Changes to a minibinder against 6-phosphogluconolactonase

The target was 6-phosphogluconolactonase from Mycobacterium tuberculosis.

Target sequence: MSSSIEIFPDSDILVAAAGKRLVGAIGAAVAARGQALIVLTGGGNGIALLRYLSAQAQQIEWSKVHLFWGDERYVPEDDDERNLKQARRALLNHVDIPSNQVHPMAASDGDFGGDLDAAALAYEQVLAASAAPGDPAPNFDVHLLGMGPEGHINSLFPHSPAVLESTRMVVAVDDSPKPPPRRITLTLPAIQRSREVWLLVSGPGKADAVAAAIGGADPVSVPAAGAVGRQNTLWLLDRDAAAKLPS

Starting binder sequence: RKITITIVVEAKDKKEAEEYKAEFQQFAKENDRYLSDVEIFAEYNDAGDLVVEFKFVSEDLGDFDIFPLLR

Backbone model:
């Protein structure tokens, strides 16, 4: 397992570099294993990355790409807060990816209604179905993450019981301190099944948490410290987010 | 234990890119006991920005100061 830090002058150059790397990583995964399993994230950098991929769509063999999400807002399907809706606008409406290769999380007006725990369990079954026999989730090729100012990743917030989850791949969060309160999230064990974990982090408000996570803080306090890939963990930072790294 | 670090800066033209390369080369020389696998190069990215990359491997971020390179 290796770890890398890449520091860019701004988020635009960061996203361009991440996008070029992701196109290459998809191609490498397809060449090695016949498919690429990518976990998407929301947020400014996550959505900007999807716009980059849309502009480079001709370079990607979409028939070999499977898309998953690291977390989702448990709101109605048409809500602007849905990560899926934002991804459709940025990428999925512009590429010919087969619908059975896009694996979204349930909406609050879907099959599970108010039963958020059942919705989380259903996504665990989606992961298990995409995994090798006997495995609870696949080895994702790239797991994309943003990070909040307090170090949260996916919907794993500091001191939330969800951060301490050690067996489930997917859990419900019904008290998120960031609105909306109800979320479905992959856990640290699920993230840690990924070959590569990429954290895309911009802005000076993130610098304390970046330094703490890279410096080895306890994941219960800084959840991003637990976001470790099996082969590579890659921190993609703008200058402002890197400003408090040790020197 | 080992960590790969890449610092990227944007240059307005090839002259400024050469100035950044020289700065990174000097930094690598001054810190050569702490750094390995040094790569310094300039390229245009897909958006057409001229970027200079300084890549190296280190065992301990605390043995040298990258802050002046971040400006």
């Amino acid at each position: 397992m290796s770890s890398s830090i890449e520091i860019f002058p701004d988020s635009d150059i960061l996203v361009a570099a991440a996008g070029k790397r992701l196109v290459g990583a998809i191609g490498a995964a397809v060449a090695a294993r016949g498919q690429a399993l990518i976990v998407l994230t929301g947020g400014g950098n996550g959505i900007a990355l999807l716009r980059y991929l849309s502009a480079q769509a001709q370079q990607i063999e979409w028939s070999k790409v499977h898309l998953f999400w690291g977390d989702e807002r448990y709101v109605p399907e048409d809500d602007d807060e849905r990560n899926l809706k934002q991804a459709r606008r940025a990428l999925l409406n512009h590429v010919d990816i087969p619908s059975n290769q896009v694996h979204p999380m349930a909406a609050s007006d879907g099959d599970f209604g108010g039963d958020l725990d059942a919705a989380a369990l259903a996504y665990e079954q989606v992961l298990a179905a995409s995994a090798a026999p006997g495995d609870p989730a696949p080895n994702f090729d790239v797991h994309l993450l943003g990070m909040g100012p307090e170090g949260h990743i996916n919907s794993l917030f500091p001191h939330s019981p969800a951060v301490l989850e050690s067996t489930r791949m997917v859990v419900a969060v019904d008290d998120s301190p960031k609105p909306p309160p109800r979320r479905i999230t992959l856990t640290l064990p699920a993230i840690q099944r990924s070959r590569e974990v990429w954290l895309l982090v911009s802005g000076p408000g993130k610098a304390d948490a970046v330094a703490a996570a890279i410096g080895g803080a306890d994941p219960v306090s800084v959840p991003a410290a637990g976001a470790v890939g099996r082969q590579n963990t890659l921190w993609l930072l703008d200058r402002d987010a890197a400003a408090k790294l040790p020197s | 234990r080992k960590i790969t670090i890449t610092i990227v800066v944007e240059a307005k033209d090839k002259k400024e890119a050469e100035e950044y390369k020289a700065e990174f080369q000097q930094f690598a020389k001054e810190n050569d006991r702490y750094l390995s696998d040094v790569e310094i190069f300039a390229e245009y990215n897909d958006a057409g920005d001229l970027v200079v990359e300084f890549k190296f491997v280190s065992e301990d971020l605390g043995d040298f100061d990258i802050f002046p390179l971040l400006r």

All structures and outcomes below were computed, and none was confirmed by experiment.

Step 1. Three binder residues changed: Val9 to His in the first strand, Asn45 to Asp in the second, and Asp65 to Asn in a loop. Val9 had grazed target Pro9, Asn45 had brushed target Ile13 and Ala16, and Asp65 had rested against target Ser247. The variant was predicted to bind worse, so the starting design remained the parent. His9 and Asn65 formed hydrogen bonds to target Arg239 and Ser247, respectively, but the bonds from binder Asp46 to target Tyr52 and from the binder's Leu70 backbone to Arg239 disappeared. The new bonds may not have repaid those losses.

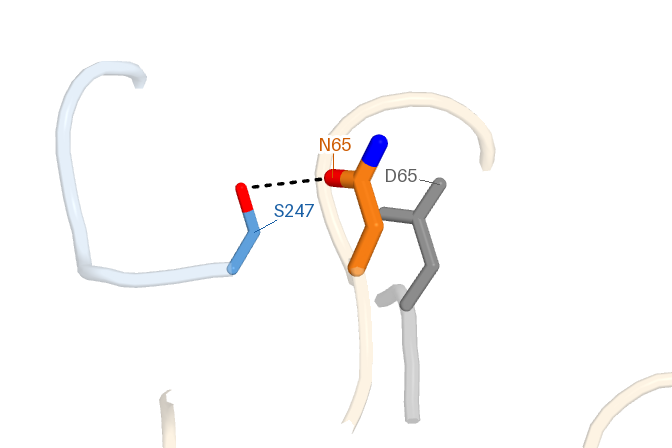
Binder Asp65 to Asn beside target Ser247, with the old side chain in gray, the new one in orange and the target in blue. Only one of the repeated predictions is pictured each time, with dashes for its possible hydrogen bonds; the text follows the consensus of the predictions, so the two can differ.

Step 2. Binder Asp65 to Asn was combined with Glu43 to Tyr in the second strand and Phe67 to Trp in a loop. Glu43 had made no lasting target contact, and Phe67 had only skimmed target Ala243. Predicted binding was worse, and the set was dropped. Asn65 again hydrogen-bonded to target Ser247, Trp67 settled against Ala243, and Tyr43 stayed off the interface. These contacts did not explain the decline.

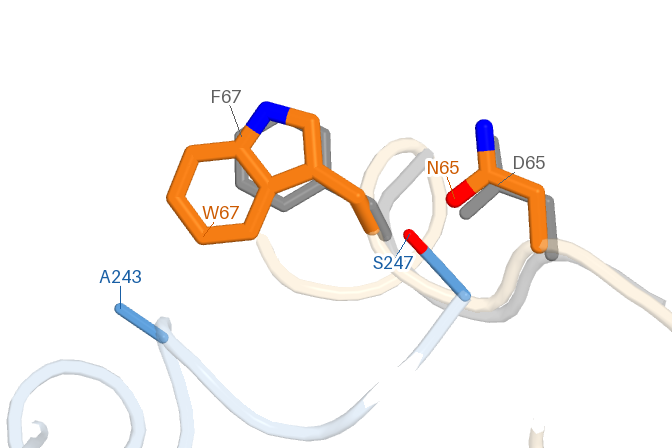
Binder Asp65 to Asn and Phe67 to Trp, with target Ala243 and Ser247.

Step 3. The binder received Ile3 to Asn and Val9 to Met in its first strand, and Arg71 to Glu at its C-terminus. Ile3 had packed against target Ser3 and Ile5, and Arg71 had made a backbone hydrogen bond to target Arg239. This design was predicted to bind far worse and was discarded. Asn3 hydrogen-bonded to Ser3 but gave up the packing, while Met9 and Glu71 made only glancing contacts. Losing a hydrophobic side chain beside target Ile5 probably hurt, though the three effects could not be separated.

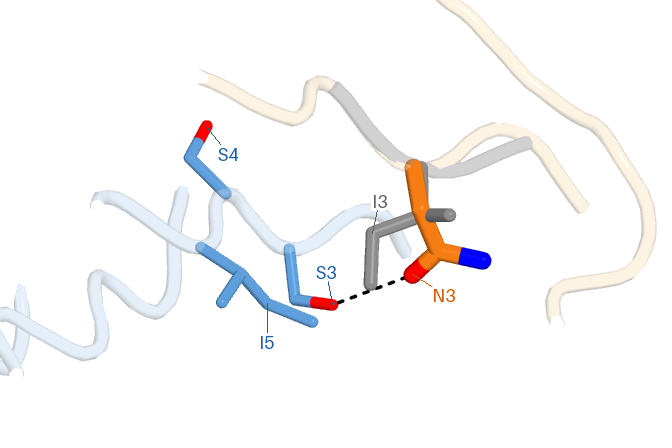
Binder Ile3 to Asn, with target Ser3, Ser4 and Ile5.

Step 4. Val8 to Phe and Val9 to Ile enlarged two neighbors in the binder's first strand. Val8 had paired its backbone with target Ile7 and lain against target Phe8 and Pro9. The prediction was for worse binding, and the parent stayed. The new Phe kept the pairing and the contact with target Phe8 but no longer packed against Pro9. Binder Thr6, Glu10 and Asp46 also lost contacts with target Glu6, Ile13 and Tyr52, respectively, suggesting that the added bulk shifted the fit.

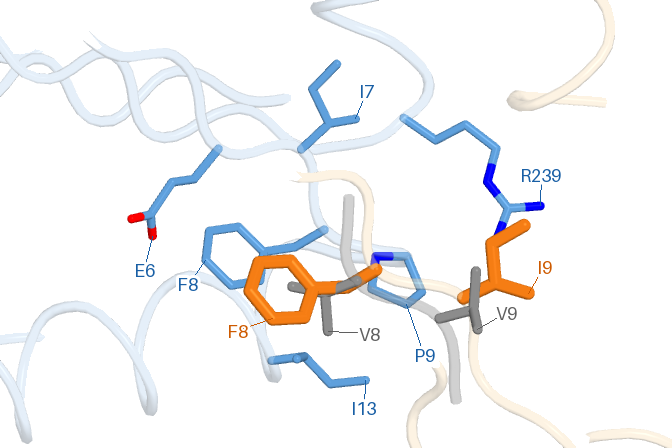
Binder Val8 to Phe and Val9 to Ile, with target Glu6 through Pro9, Ile13 and Arg239.

Step 5. Binder Glu10 to Leu replaced a first-strand residue that had touched target Ile13 while sitting near the like charge of target Asp10. The variant was predicted to bind slightly better and became the parent. Leu10 kept the Ile13 contact, and elsewhere binder Phe67 settled onto target Ala243. Leucine probably relieved the repulsion between the acids while giving Ile13 a nonpolar partner.

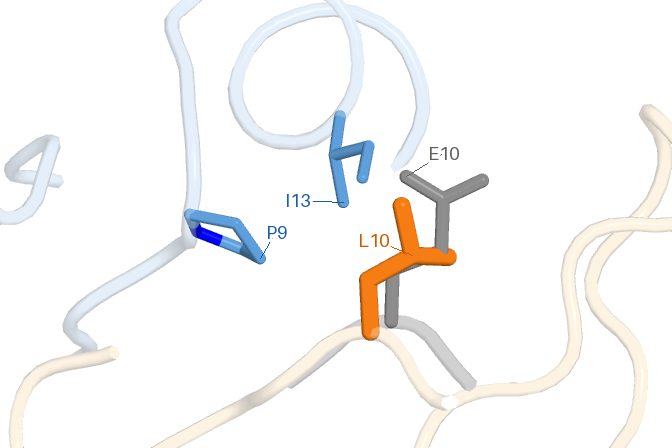
Binder Glu10 to Leu, with target Pro9 and Ile13.

Step 6. Binder Ile3 to Ala shortened a side chain that, in this parent, leaned on target Ile5. Binding was predicted to be worse, so isoleucine stayed. Ala3 only grazed target Ser3, and several more distant contacts were lost, including binder Leu10 with target Ile13. Together with step 3, this suggested that position 3 needed enough hydrophobic bulk to reach across to the target's strand.

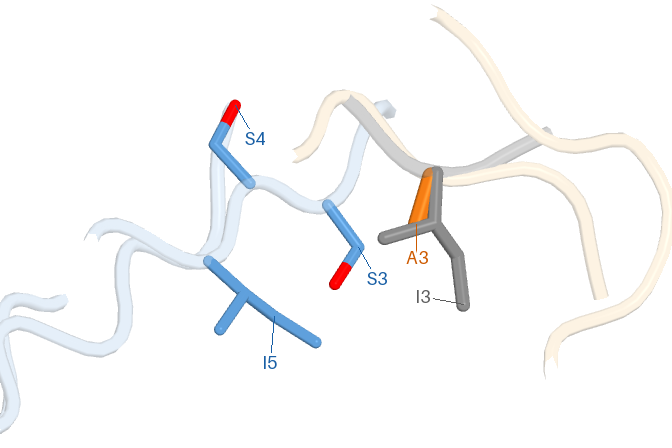
Binder Ile3 to Ala, with target Ser3, Ser4 and Ile5.

Step 7. Arg1 to Met and Lys2 to Pro altered the binder's N-terminus, where Arg1 had no stable partner and Lys2 lightly touched target Ser3. Predicted binding was about the same, and neither change was kept. Neither new residue held a target contact, so this end probably contributed little.

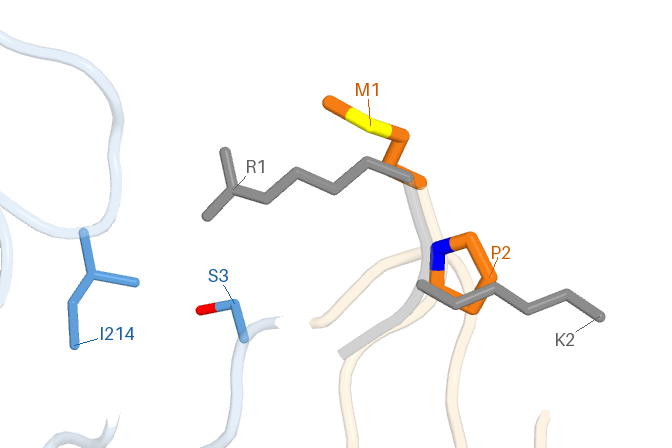
Binder Arg1 to Met and Lys2 to Pro, with target Ser3 and Ile214.

Step 8. Binder Thr4 to Leu, in the first strand, was paired with Phe67 to Trp. Thr4 had shared backbone hydrogen bonds with target Ser3 and Ile5, and Phe67 had rested on target Ala243. The pair was predicted to bind slightly worse and was set aside. Leu4 kept the backbone bonds and added contact with target Ser4, while Trp67 stayed on Ala243. Binder Leu70 lost its packing against target Ile7 and Ala242, a possible cost that could not be assigned to either change.

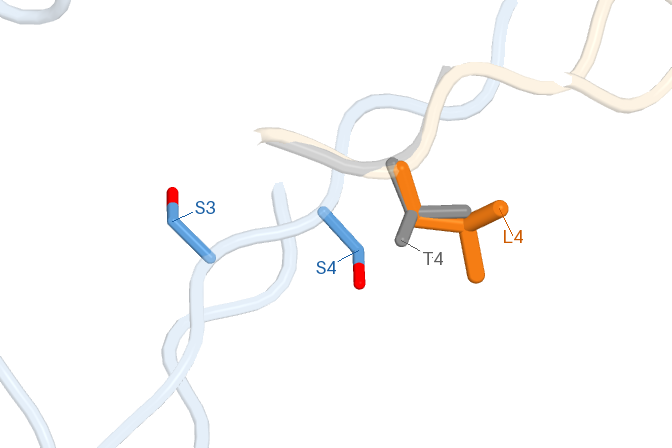
Binder Thr4 to Leu, with target Ser3 and Ser4.

Step 9. Binder Arg1 to His changed the unengaged first residue alone. This left predicted binding essentially unchanged, and the parent was retained. His1 merely brushed target Ser3, consistent with a position at the fringe of the interface.

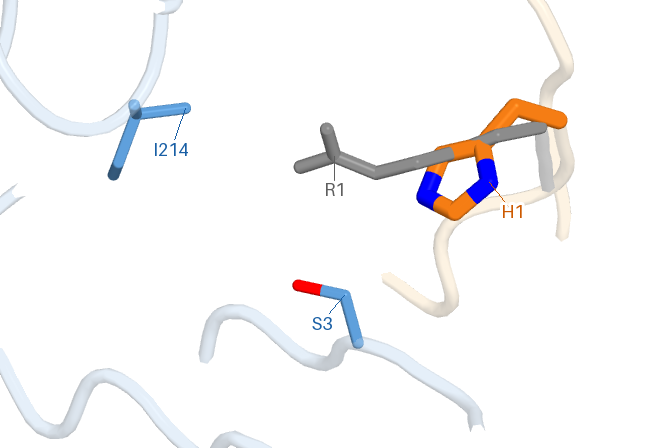
Binder Arg1 to His, with target Ser3 and Ile214.

Step 10. Binder Val9 to Met was made on its own, replacing a valine in faint contact with target Pro9. It was predicted to bind worse and was not kept. Met9 only skimmed target Pro9 and Arg239. Binder Leu61 and Gly62 gained contacts with target Ser247, but contacts with target Tyr52, Ala243 and Pro246 were lost. The compact valine may have helped to position the strand despite touching so little of the target.

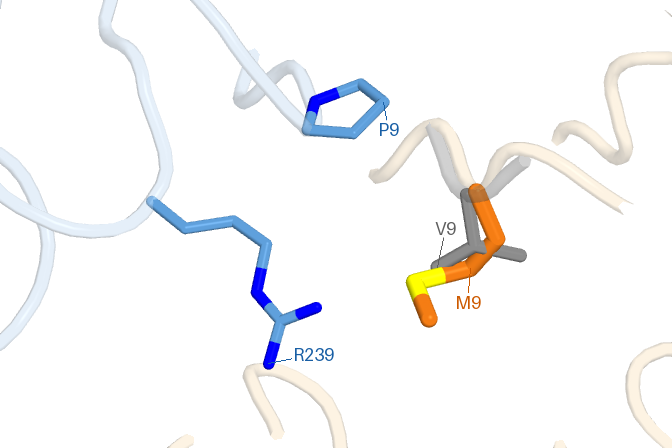
Binder Val9 to Met, with target Pro9 and Arg239.

Step 11. Binder Thr4 to Gln replaced the residue whose backbone paired with target Ser3 and Ile5. Worse binding was predicted, and threonine stayed. Gln4 preserved the pairing and reached target Ser4, but binder Asp46 lost its bond to target Tyr52. Threonine branches at its beta carbon, which favors strand geometry, and the lack of that branch may have counted against both glutamine and the earlier leucine.

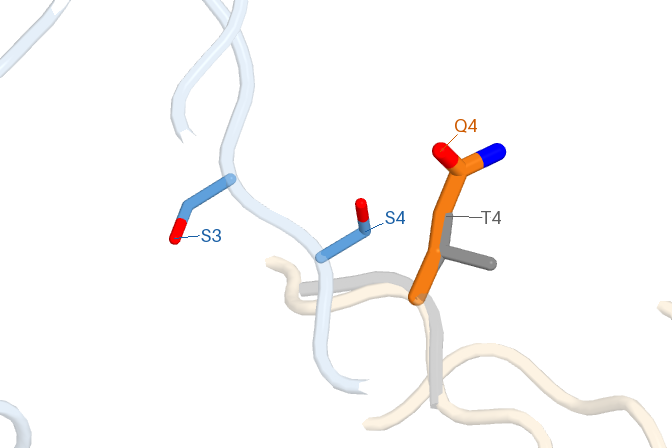
Binder Thr4 to Gln, with target Ser3 and Ser4.

Step 12. Binder Val8 to Met lengthened the side chain lying against target Phe8 and Pro9. The variant was predicted to bind about as well as the parent and did not replace it. Met8 held the backbone bond to target Ile7 and the Phe8 contact, though not the packing against Pro9. A flexible hydrophobic chain seemed to be tolerated here without offering an advantage.

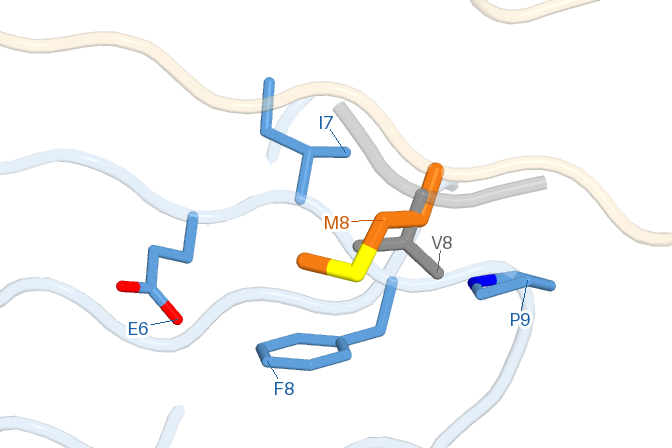
Binder Val8 to Met, with target Glu6, Ile7, Phe8 and Pro9.

Step 13. The binder took Ile5 to Val in its first strand, with the loop changes Phe64 to Val and Phe67 to His. The first two residues had grazed target Ile5 and Pro246, respectively, and Phe67 had packed against target Ala243. Predicted to bind better, this design became the parent. Both valines made only light contact, whereas His67 nestled against target Ala243 and Leu245 and hydrogen-bonded to the backbone of each. Histidine's ring nitrogens can pair with exposed backbone groups at a helix end, as phenylalanine cannot. That was a plausible source of the gain, although no variant isolated it.

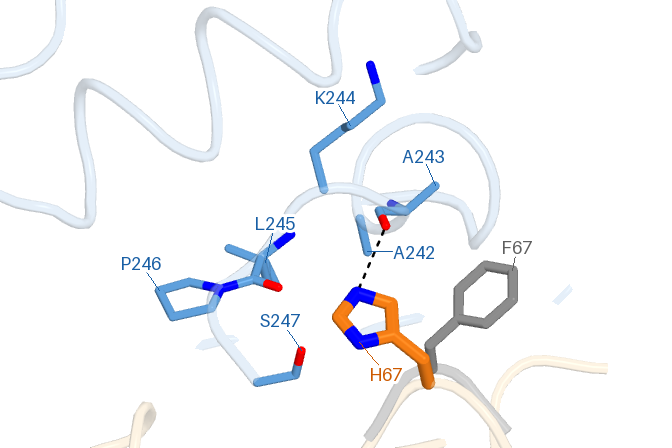
Binder Phe67 to His, with target Ala242 through Ser247.

Step 14. Asp49 to Lys reversed a charge in the binder's third strand, where the aspartate had just reached target Ile13. Predicted binding was slightly better, and the change was carried forward. Lys49 made no persistent target contact, so the contacts offered no explanation.

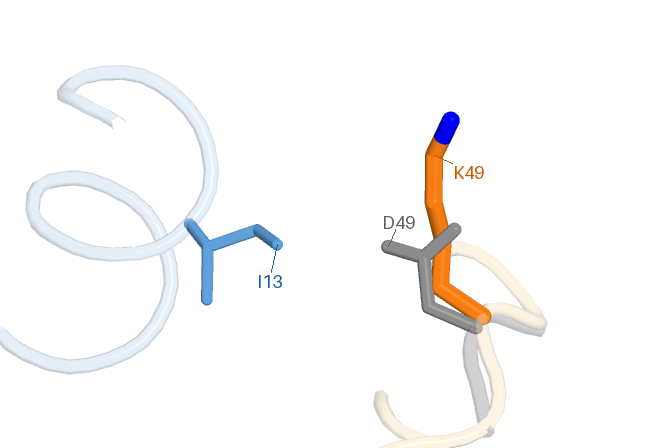
Binder Asp49 to Lys, with target Ile13.

Step 15. Two binder loop residues changed, Asp46 to Tyr and Ile66 to Val. Asp46 had hydrogen-bonded to target Tyr52, and Ile66 had brushed target Ile7. The prediction showed no clear difference in binding, and the parent stood. Tyr46 lay against target Ile13, Ala16 and Ala17, while Val66 had no steady partner. The new packing on the target's helix may have roughly offset the lost hydrogen bond.

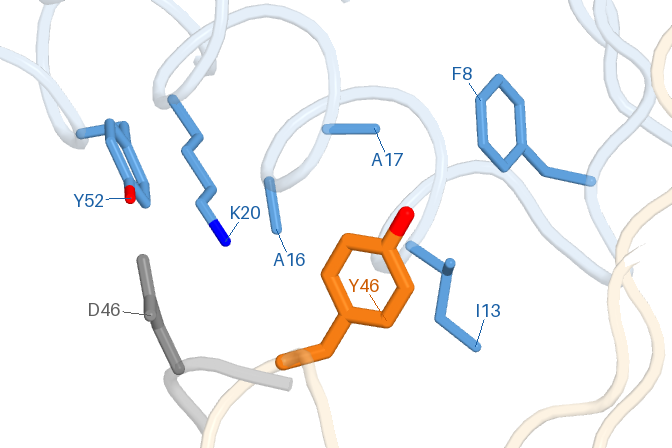
Binder Asp46 to Tyr, with target Phe8, Ile13, Ala16, Ala17, Lys20 and Tyr52.

Step 16. Asp32 to Ala removed a charge from the binder's helix, at a position with no stable target contact. The variant was predicted to bind much like the parent and was not adopted. Ala32 also lay away from the target, which probably explained the indifference.

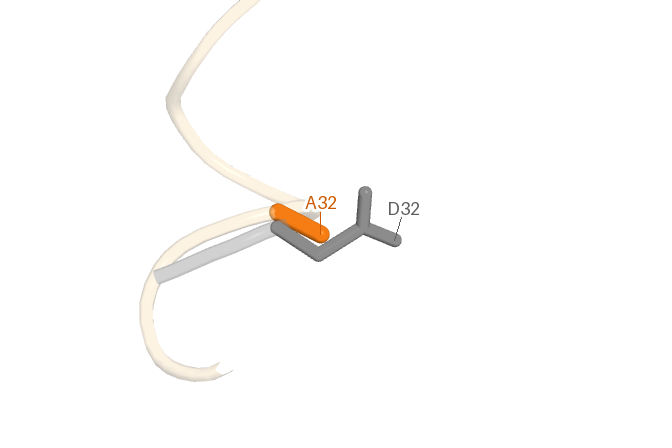
Binder Asp32 to Ala, with no target residue near enough to be drawn.

Step 17. Binder Val51 to Leu, in the third strand, was combined with Asp65 to Asn. In this parent Val51 had no lasting target contact, and Asp65 rested against target Ser247. The design was predicted to bind better, and both changes were kept. Binder Leu51 and Lys49 now packed against target Ile13, and Asn65 stayed on Ser247, although binder His67 lost its hydrogen bond to target Ala243. The longer leucine probably covered Ile13 more fully, but its effect was not separated from that of Asn65.

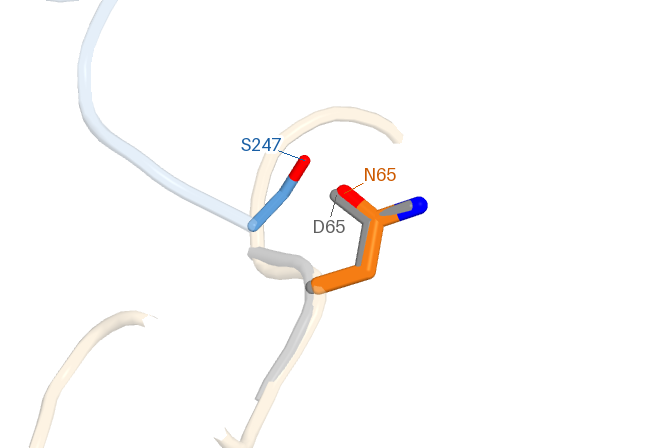
Binder Asp65 to Asn, with target Ser247.

The design from step 17 ranked highest, with a confidently modelled interface, and was predicted to bind far better than the start. It carried Ile5 to Val, Glu10 to Leu, Asp49 to Lys, Val51 to Leu, Phe64 to Val, Asp65 to Asn and Phe67 to His.

Final binder sequence: RKITVTIVVLAKDKKEAEEYKAEFQQFAKENDRYLSDVEIFAEYNDAGKLLVEFKFVSEDLGDVNIHPLLR

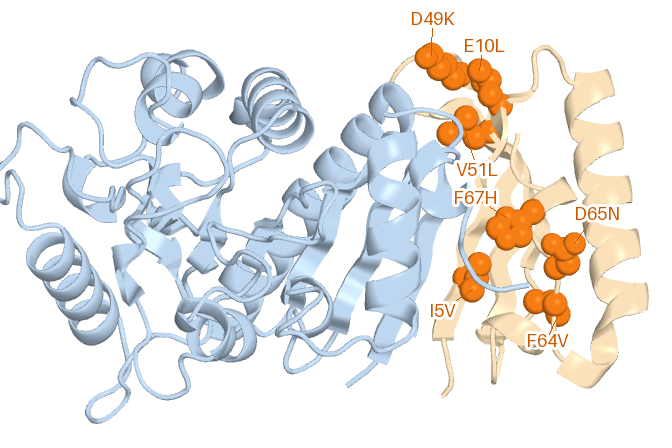
The final complex, with the target in pale blue, the binder in pale orange and the side chains that differ from the start as orange spheres.

The predictions favored a binder that paired its first strand with the target's N-terminal strand, through backbone hydrogen bonds from binder Thr4, Thr6 and Val8 to target Ser3, Ile5 and Ile7. Along the binder's strand they preferred a sizeable hydrophobic residue at position 3, threonine at 4 and valine at 9, and accepted valine or methionine at 8. Around target Ile13 they favored nonpolar cover, supplied by binder Leu10 and Leu51 with Lys49 alongside. Binder Asp46 hydrogen-bonded to target Tyr52, though a design with tyrosine there fared similarly. At the target's C-terminus, the leading designs placed binder His67, a ring able both to pack and to hydrogen-bond, against target Ala243 and Leu245. In the final model, binder Leu61, Asn65 and Leu70 added packing against target Leu245, Ser247 and Ile7, respectively.

The predictions disfavored designs with a small or polar residue at binder position 3, leucine or glutamine at 4, a larger residue at 9 or, mildly, an acid at 10 beside target Asp10. Phenylalanine at 8 and tryptophan at 67 appeared only in lower-ranked designs, though always alongside other changes. An added contact did not by itself signal better predicted binding, especially when existing contacts were lost elsewhere.